# Nanobody mutations against ribosomal protein uS11c

The binder covers a basic, extended segment near the target's N-terminus, a neighbouring sheet with hydrophobic side chains, and the end of a helix. This surface belongs to small ribosomal subunit protein uS11c from Nephroselmis olivacea.

Target sequence: MARQSKRLAPRRLKRKVSKGVVHIQASFNNTIVTITDSSGGVLAWSSAGACGFRGAKKGTPFAAQTAAETAIRQCIDQGMRQADIIVQGPGNGRETAIRALQLAGVGVSLIRDITSVPHNGCRPPKQRRI

Starting nanobody: DVQLVESGGGLVQPGGSLRLSCVASGFTLFSYNVGWVRQAPGKGLEWVSDIIGEGNTYYADSVKGRFAISRDNAKNTLYLQMNRLKPEDTAVYYCARHSLVYENGEFWVQSIAGQGTQVTVSS

Modelled complex:
Amino acid sequence: MARQSKRLAPRRLKRKVSKGVVHIQASFNNTIVTITDSSGGVLAWSSAGACGFRGAKKGTPFAAQTAAETAIRQCIDQGMRQADIIVQGPGNGRETAIRALQLAGVGVSLIRDITSVPHNGCRPPKQRRI
Amino acid sequence: DVQLVESGGGLVQPGGSLRLSCVASGFTLFSYNVGWVRQAPGKGLEWVSDIIGEGNTYYADSVKGRFAISRDNAKNTLYLQMNRLKPEDTAVYYCARHSLVYENGEFWVQSIAGQGTQVTVSS
Repeated sequence: MARQSKRLAPRRLKRKVSKGVVHIQASFNNTIVTITDSSGGVLAWSSAGACGFRGAKKGTPFAAQTAAETAIRQCIDQGMRQADIIVQGPGNGRETAIRALQLAGVGVSLIRDITSVPHNGCRPPKQRRI
Repeated sequence: DVQLVESGGGLVQPGGSLRLSCVASGFTLFSYNVGWVRQAPGKGLEWVSDIIGEGNTYYADSVKGRFAISRDNAKNTLYLQMNRLKPEDTAVYYCARHSLVYENGEFWVQSIAGQGTQVTVSS
């Protein structure tokens, strides 16, 4: 008799992806790029750290560019052509990461900056279109 | 060899709370995109929440502000704290490891999941 276990084989689940949203989280010491579907489910991600940058080099614009390119590549190669961008944080790589996504061929529908307001009287970040 | 075992489901009244747990074996949680999906009776799968390797968290709009995903890397365990539960949250909750695949000209998220844990929210 074949060996039996109380544990069942893992289920395989599948869901269709419709639209991409690219989240750029740019801190002083790291840039994290995460691509999600419209509901927020993660499709791909990378970071300066995951790309092998260490110490002070993780905070550089070049590390941010590399993280953005690494994260978006699978999605673009598979046919993603349009995405919204949500950016958060004051890090040095935020604009460079955005530019890298545009140069990689993603049609950017919307850029939204959700960085927290640091002082009383400051306005929330403006929403931009491209 | 890969296993995910969900627990912590049950019957709870509206407004109540539950904490779901998922023990993973055969892989390390921090190396993958992991999260929770749910399936209400007679409905398709609905994505709930994900956590990435860097620790960042993402939530479906329907649960944002009420649910909190977390991970204990030392115990290789994923959690979902569910607060202010509503009848609409009634579903089987699955702990899942996700990957992106391209098939038949379309993107898909393919997941390996456990058997699930039932959450029922009713009076």

Numbering is sequential along each chain, with no antibody scheme. The binder's long CDR3 loop and adjoining framework pair backbone to backbone with target Arg11, Leu13, Arg15 and Val17, while its CDR2 region covers target Val42 and Trp45.

Nothing here is measured in a lab: structures and outcomes alike are computed. Each mutant is built on, and compared with, the incumbent, the best design so far.

## H98F

Binder His98, at the base of CDR3, only grazes target Arg15. What does phenylalanine do here?

Prediction: The mutant ranks far worse, and the starting design stays. No reliable pose emerges, so a poor fit for the larger, nonpolar ring is only a guess.

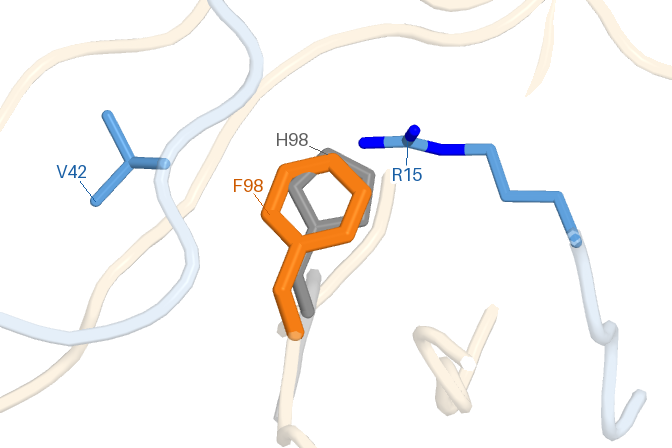
H98F beside target Arg15 and Val42, with the old side chain gray, the new one orange and target residues blue. The close-ups each come from a single predicted structure, whose polar contacts are dashed; a bond that most other predictions lack is treated as absent in the text.

## N56M

In CDR2, binder Asn56 hydrogen-bonds to target Gln25. How does methionine compare?

Prediction: It is expected to hurt and is dropped. The binder's placement becomes uncertain, plausibly because methionine cannot replace the amide's hydrogen bond.

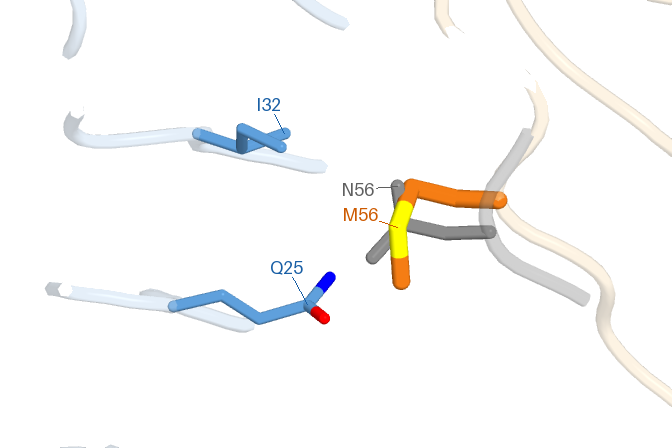
N56M with target Gln25 and Ile32.

## I52L/Y58F/Y102P

Binder Ile52 rests on target Val42 and Trp45, binder Tyr58 hydrogen-bonds to target Gln25 and Thr34, and binder Tyr102 lies against target Gln78. What if all three change?

Prediction: The combination scores below the incumbent and is set aside. Without a dependable pose, blame cannot be divided among altered branching, a missing hydroxyl and a loop-constraining proline.

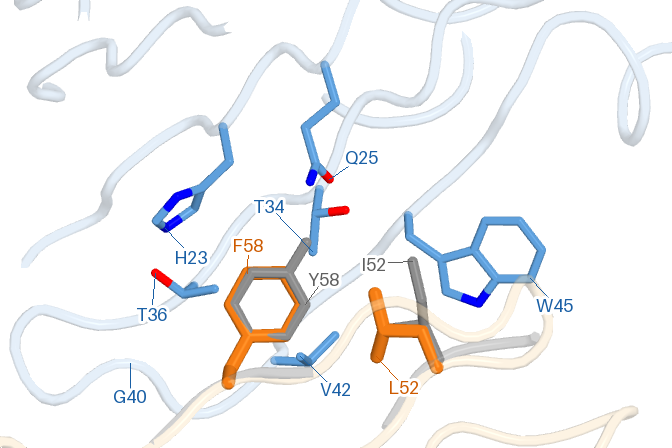
Y58F and I52L laid onto the earlier design's pose, near target Gln25, Thr34, Val42 and Trp45.

## I112Y

Binder Ile112, at the end of CDR3, brushes target Arg11. Does tyrosine make a difference?

Prediction: The ranking is about level, so isoleucine stays. The ring reaches target Pro10, a contact that apparently adds little.

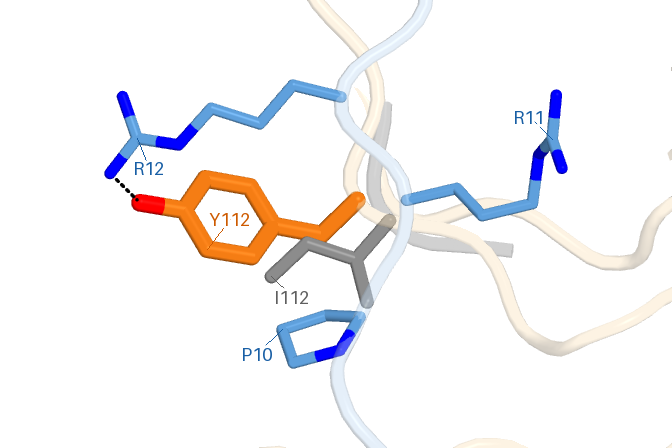
I112Y with target Pro10, Arg11 and Arg12.

## Y102R

Binder Tyr102 in CDR3 meets target Gln78 at the helix end. How does arginine fare?

Prediction: Y102R is predicted to strengthen binding greatly, and this mutant becomes the incumbent. Arg102 still lies against target Gln78 and adds a backbone hydrogen bond to it. Elsewhere, binder Asn33 and Phe107 gain contacts with target Leu43, and binder Leu100 with target Gln78. The flexible side chain may let the loop settle closer, despite the like charge of target Arg81 nearby.

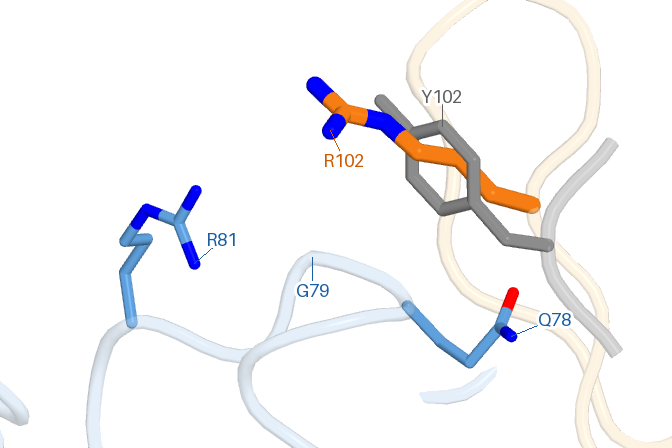
Y102R with target Gln78, Gly79 and Arg81.

## Y58A/V101T/V109I

Binder Tyr58 now hydrogen-bonds to target Thr34 and covers target Val42. In CDR3, Val101 skims target Gln78, and Val109 pairs with the backbone of target Arg15. What follows from replacing them together?

Prediction: This mutant falls far below the incumbent and is discarded, with no trustworthy pose. Losing the ring at 58 is a plausible cause, though the other mutations may contribute.

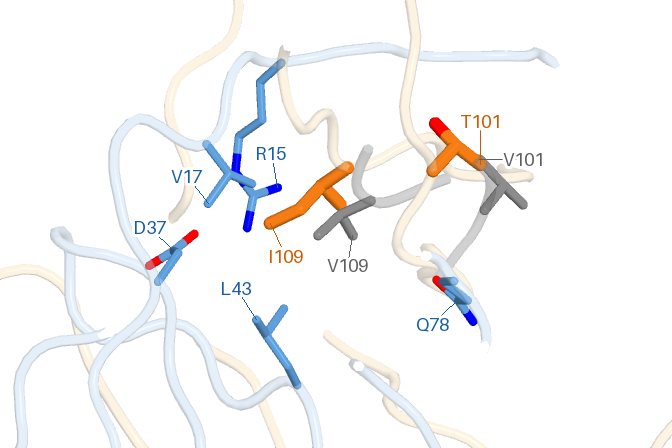
V109I and V101T with target Arg15, Val17, Leu43 and Gln78.

## G53L/F107N/S111I

Binder Gly53 hardly reaches target Trp45. Binder Phe107 nestles among target Val17, Leu43, Cys75, Gln78 and Met80, and binder Ser111 pairs with the backbone of target Leu13. How does this trio of mutations rank?

Prediction: Far worse, so none is kept. Leu53 gains packing against target Trp45, and Ile111 against target Leu13 and Arg15, but Asn107 retains only target Val17. Binder Asn33 also loses its hydrogen bond to target Trp45. A small polar residue at 107 probably leaves a hydrophobic patch uncovered, although that mutation is not isolated.

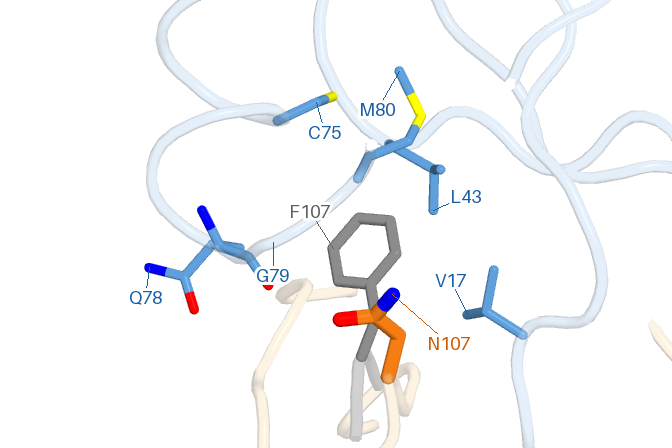
F107N with target Val17, Leu43, Cys75 and Met80.

## D50Y/G53Y/V109L

Binder Asp50 hydrogen-bonds to the backbone of target Val42, binder Gly53 sits at the edge of target Trp45, and binder Val109 runs alongside target Arg15. What do larger side chains do?

Prediction: Together they are expected to hurt badly, and the incumbent holds. The complex cannot be placed with confidence; crowding or loss of the aspartate's hydrogen bond could be responsible.

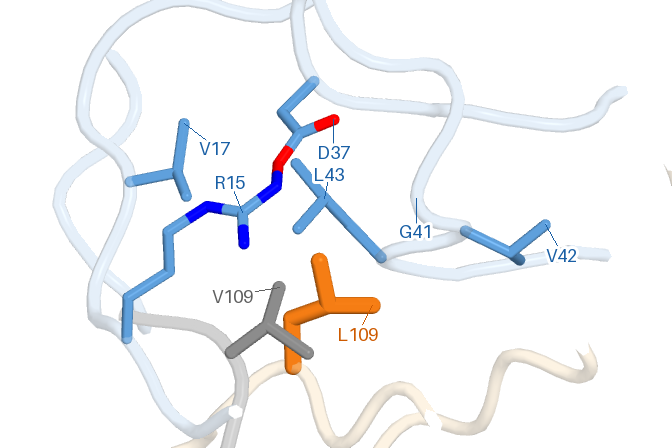
V109L with target Arg15, Val17, Val42 and Leu43.

## E54I/F107M/Q110D

Binder Glu54 lies on target Ile32 and Trp45 and hydrogen-bonds to target Ser47. Binder Phe107 fills the patch around target Val17 and Met80, while binder Gln110 lightly touches target Arg12, Leu13 and Lys14. What is the joint effect of these mutations?

Prediction: The mutant scores above the incumbent and replaces it. Ile54 keeps target Ile32 and Trp45 but gives up Ser47. Met107 holds target Val17, Gln78 and Met80 while releasing Leu43 and Cys75. Asp110 forms a salt bridge with target Arg12 and leans on target Lys14. An acid suits this basic strand, and isoleucine suits its nonpolar neighbours, but no single mutation can take the credit.

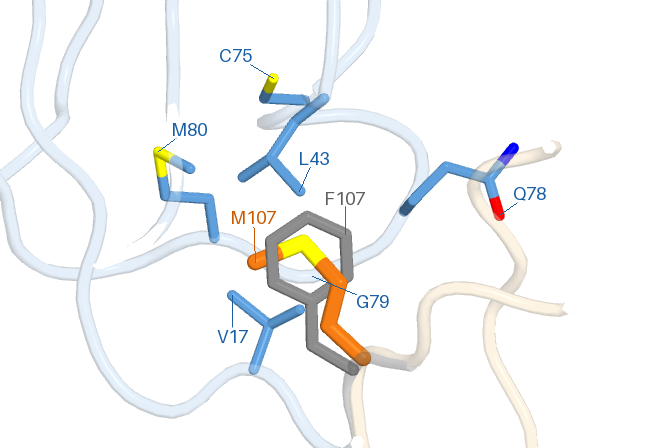
F107M with target Val17, Gln78, Gly79 and Met80.

## Y58F

Binder Tyr58 hydrogen-bonds to target Thr34 and sits over target Val42. What happens when only its hydroxyl goes?

Prediction: Y58F is expected to help and is carried forward. The hydrogen bond disappears, and the ring contacts target Thr34, Thr36 and Val42, suggesting that packing matters more here. The setback with I52L/Y58F/Y102P may therefore stem from its other mutations.

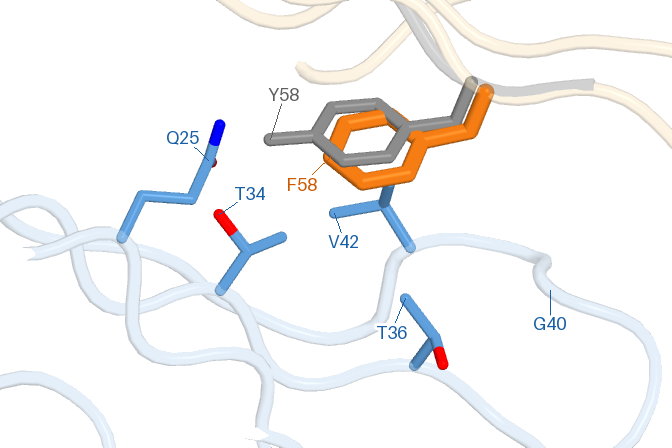
Y58F with target Thr34, Thr36 and Val42.

## G53F

Binder Gly53 makes only glancing contact with target Trp45. How does adding a ring play out?

Prediction: The mutant ranks worse, and glycine remains. Phe53 does lie against target Trp45, so the contacts do not explain the result. Perhaps CDR2 needs glycine's backbone freedom.

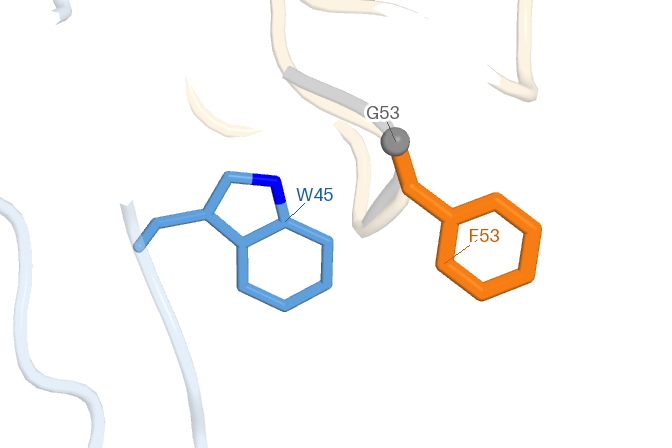
G53F with target Trp45.

## I52V

Binder Ile52 spans target Val42 and Trp45. Does one carbon fewer matter?

Prediction: I52V is predicted to weaken binding sharply and is rejected. Val52 keeps both partners, but binder Ile54 loses target Trp45 and binder Asp110 loses target Lys14. Isoleucine's exact shape may support the surrounding interface.

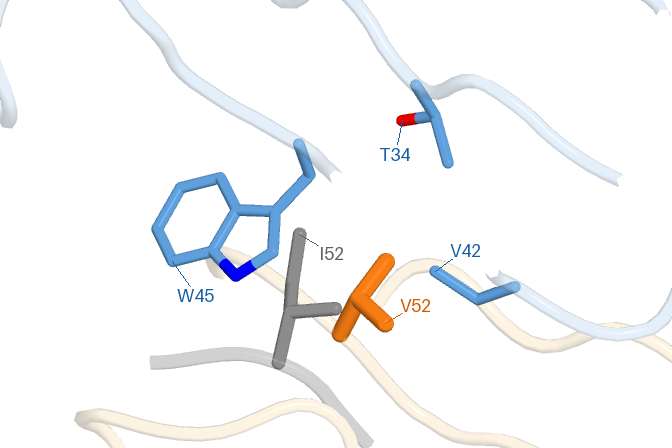
I52V with target Thr34, Val42 and Trp45.

## I112W

In the incumbent, binder Ile112 rests against target Pro10 and Arg12. What does tryptophan bring?

Prediction: It scores below the incumbent, which is retained. Trp112 meets the same partners, leaving the cause unclear; as with tyrosine, extra bulk seems to earn nothing.

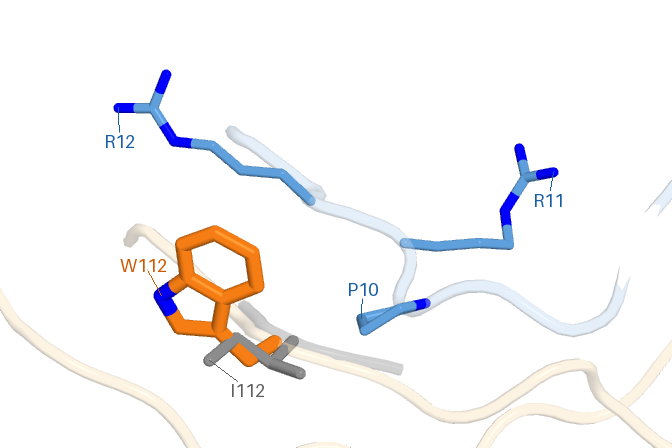
I112W with target Pro10, Arg11 and Arg12.

## E103D

Binder Glu103 in CDR3 forms a salt bridge with target Lys14. How does a shorter acid compare?

Prediction: The two rank about the same, and glutamate stays. The salt bridge survives, although binder Asp50 and Asp110 lose some packing. Charge probably counts for more than length here.

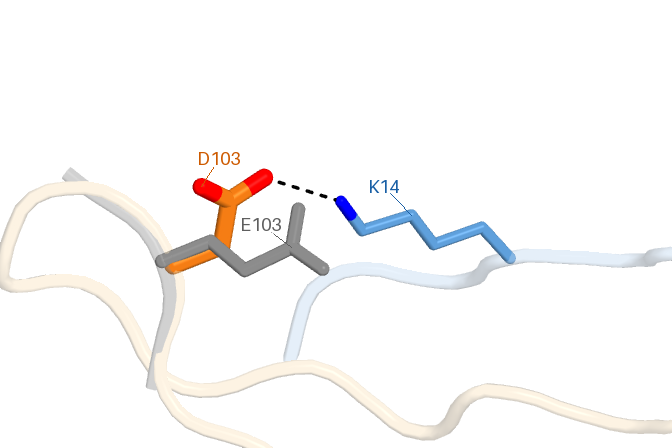
E103D with target Lys14.

## I52T/R102Y/D110V

Binder Ile52 covers target Val42 and Trp45, binder Arg102 engages target Gln78, and binder Asp110 pairs with target Arg12. Where does changing all three lead?

Prediction: The mutant ranks worse and is not adopted. Thr52 keeps its partners and Tyr102 keeps the backbone hydrogen bond, but Val110 loses the salt bridge. That loss, added polarity at 52 and removal of the arginine could each contribute.

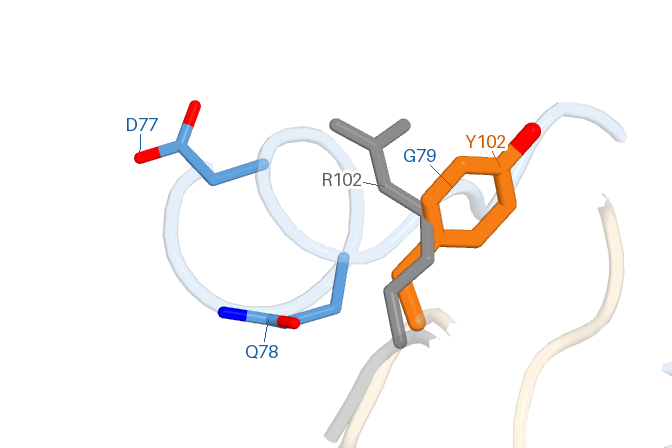
R102Y with target Asp77, Gln78 and Gly79.

## What this target wants

The best design carries E54I/Y58F/Y102R/F107M/Q110D. It ranks far better than the start, and its interface is confidently predicted.

Final sequence: DVQLVESGGGLVQPGGSLRLSCVASGFTLFSYNVGWVRQAPGKGLEWVSDIIGIGNTFYADSVKGRFAISRDNAKNTLYLQMNRLKPEDTAVYYCARHSLVRENGEMWVDSIAGQGTQVTVSS

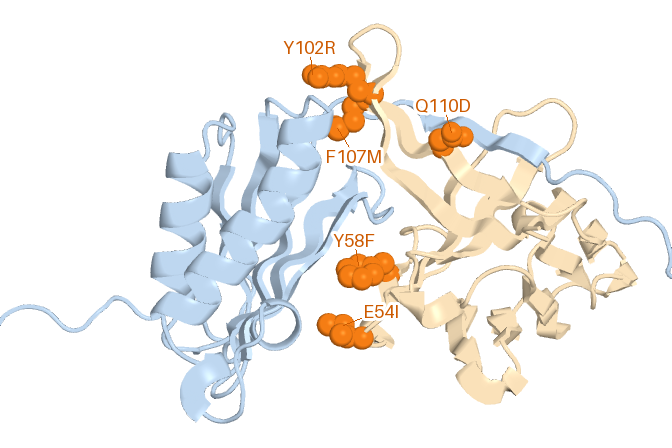
The final complex, with the target pale blue, the binder pale orange and side chains that differ from the start as orange spheres.

Along the target's basic strand, the predictions favor backbone pairing through binder positions 107, 109, 111 and 113, with acids at 103, 106 and 110 facing target Lys14, Lys16 and Arg12. Near the helix end, they favor arginine at binder 102 and, on evidence from combined mutations only, a sizeable hydrophobic residue at 107.

Over the sheet, the favored binder residues are isoleucine at 52 and phenylalanine at 58, with Asn56 and probably Asp50 supplying hydrogen bonds. The predictions argue against trimming Ile52, placing phenylalanine at 53 or 98, or placing tryptophan at 112: a lightly engaged position does not necessarily benefit from a bigger side chain.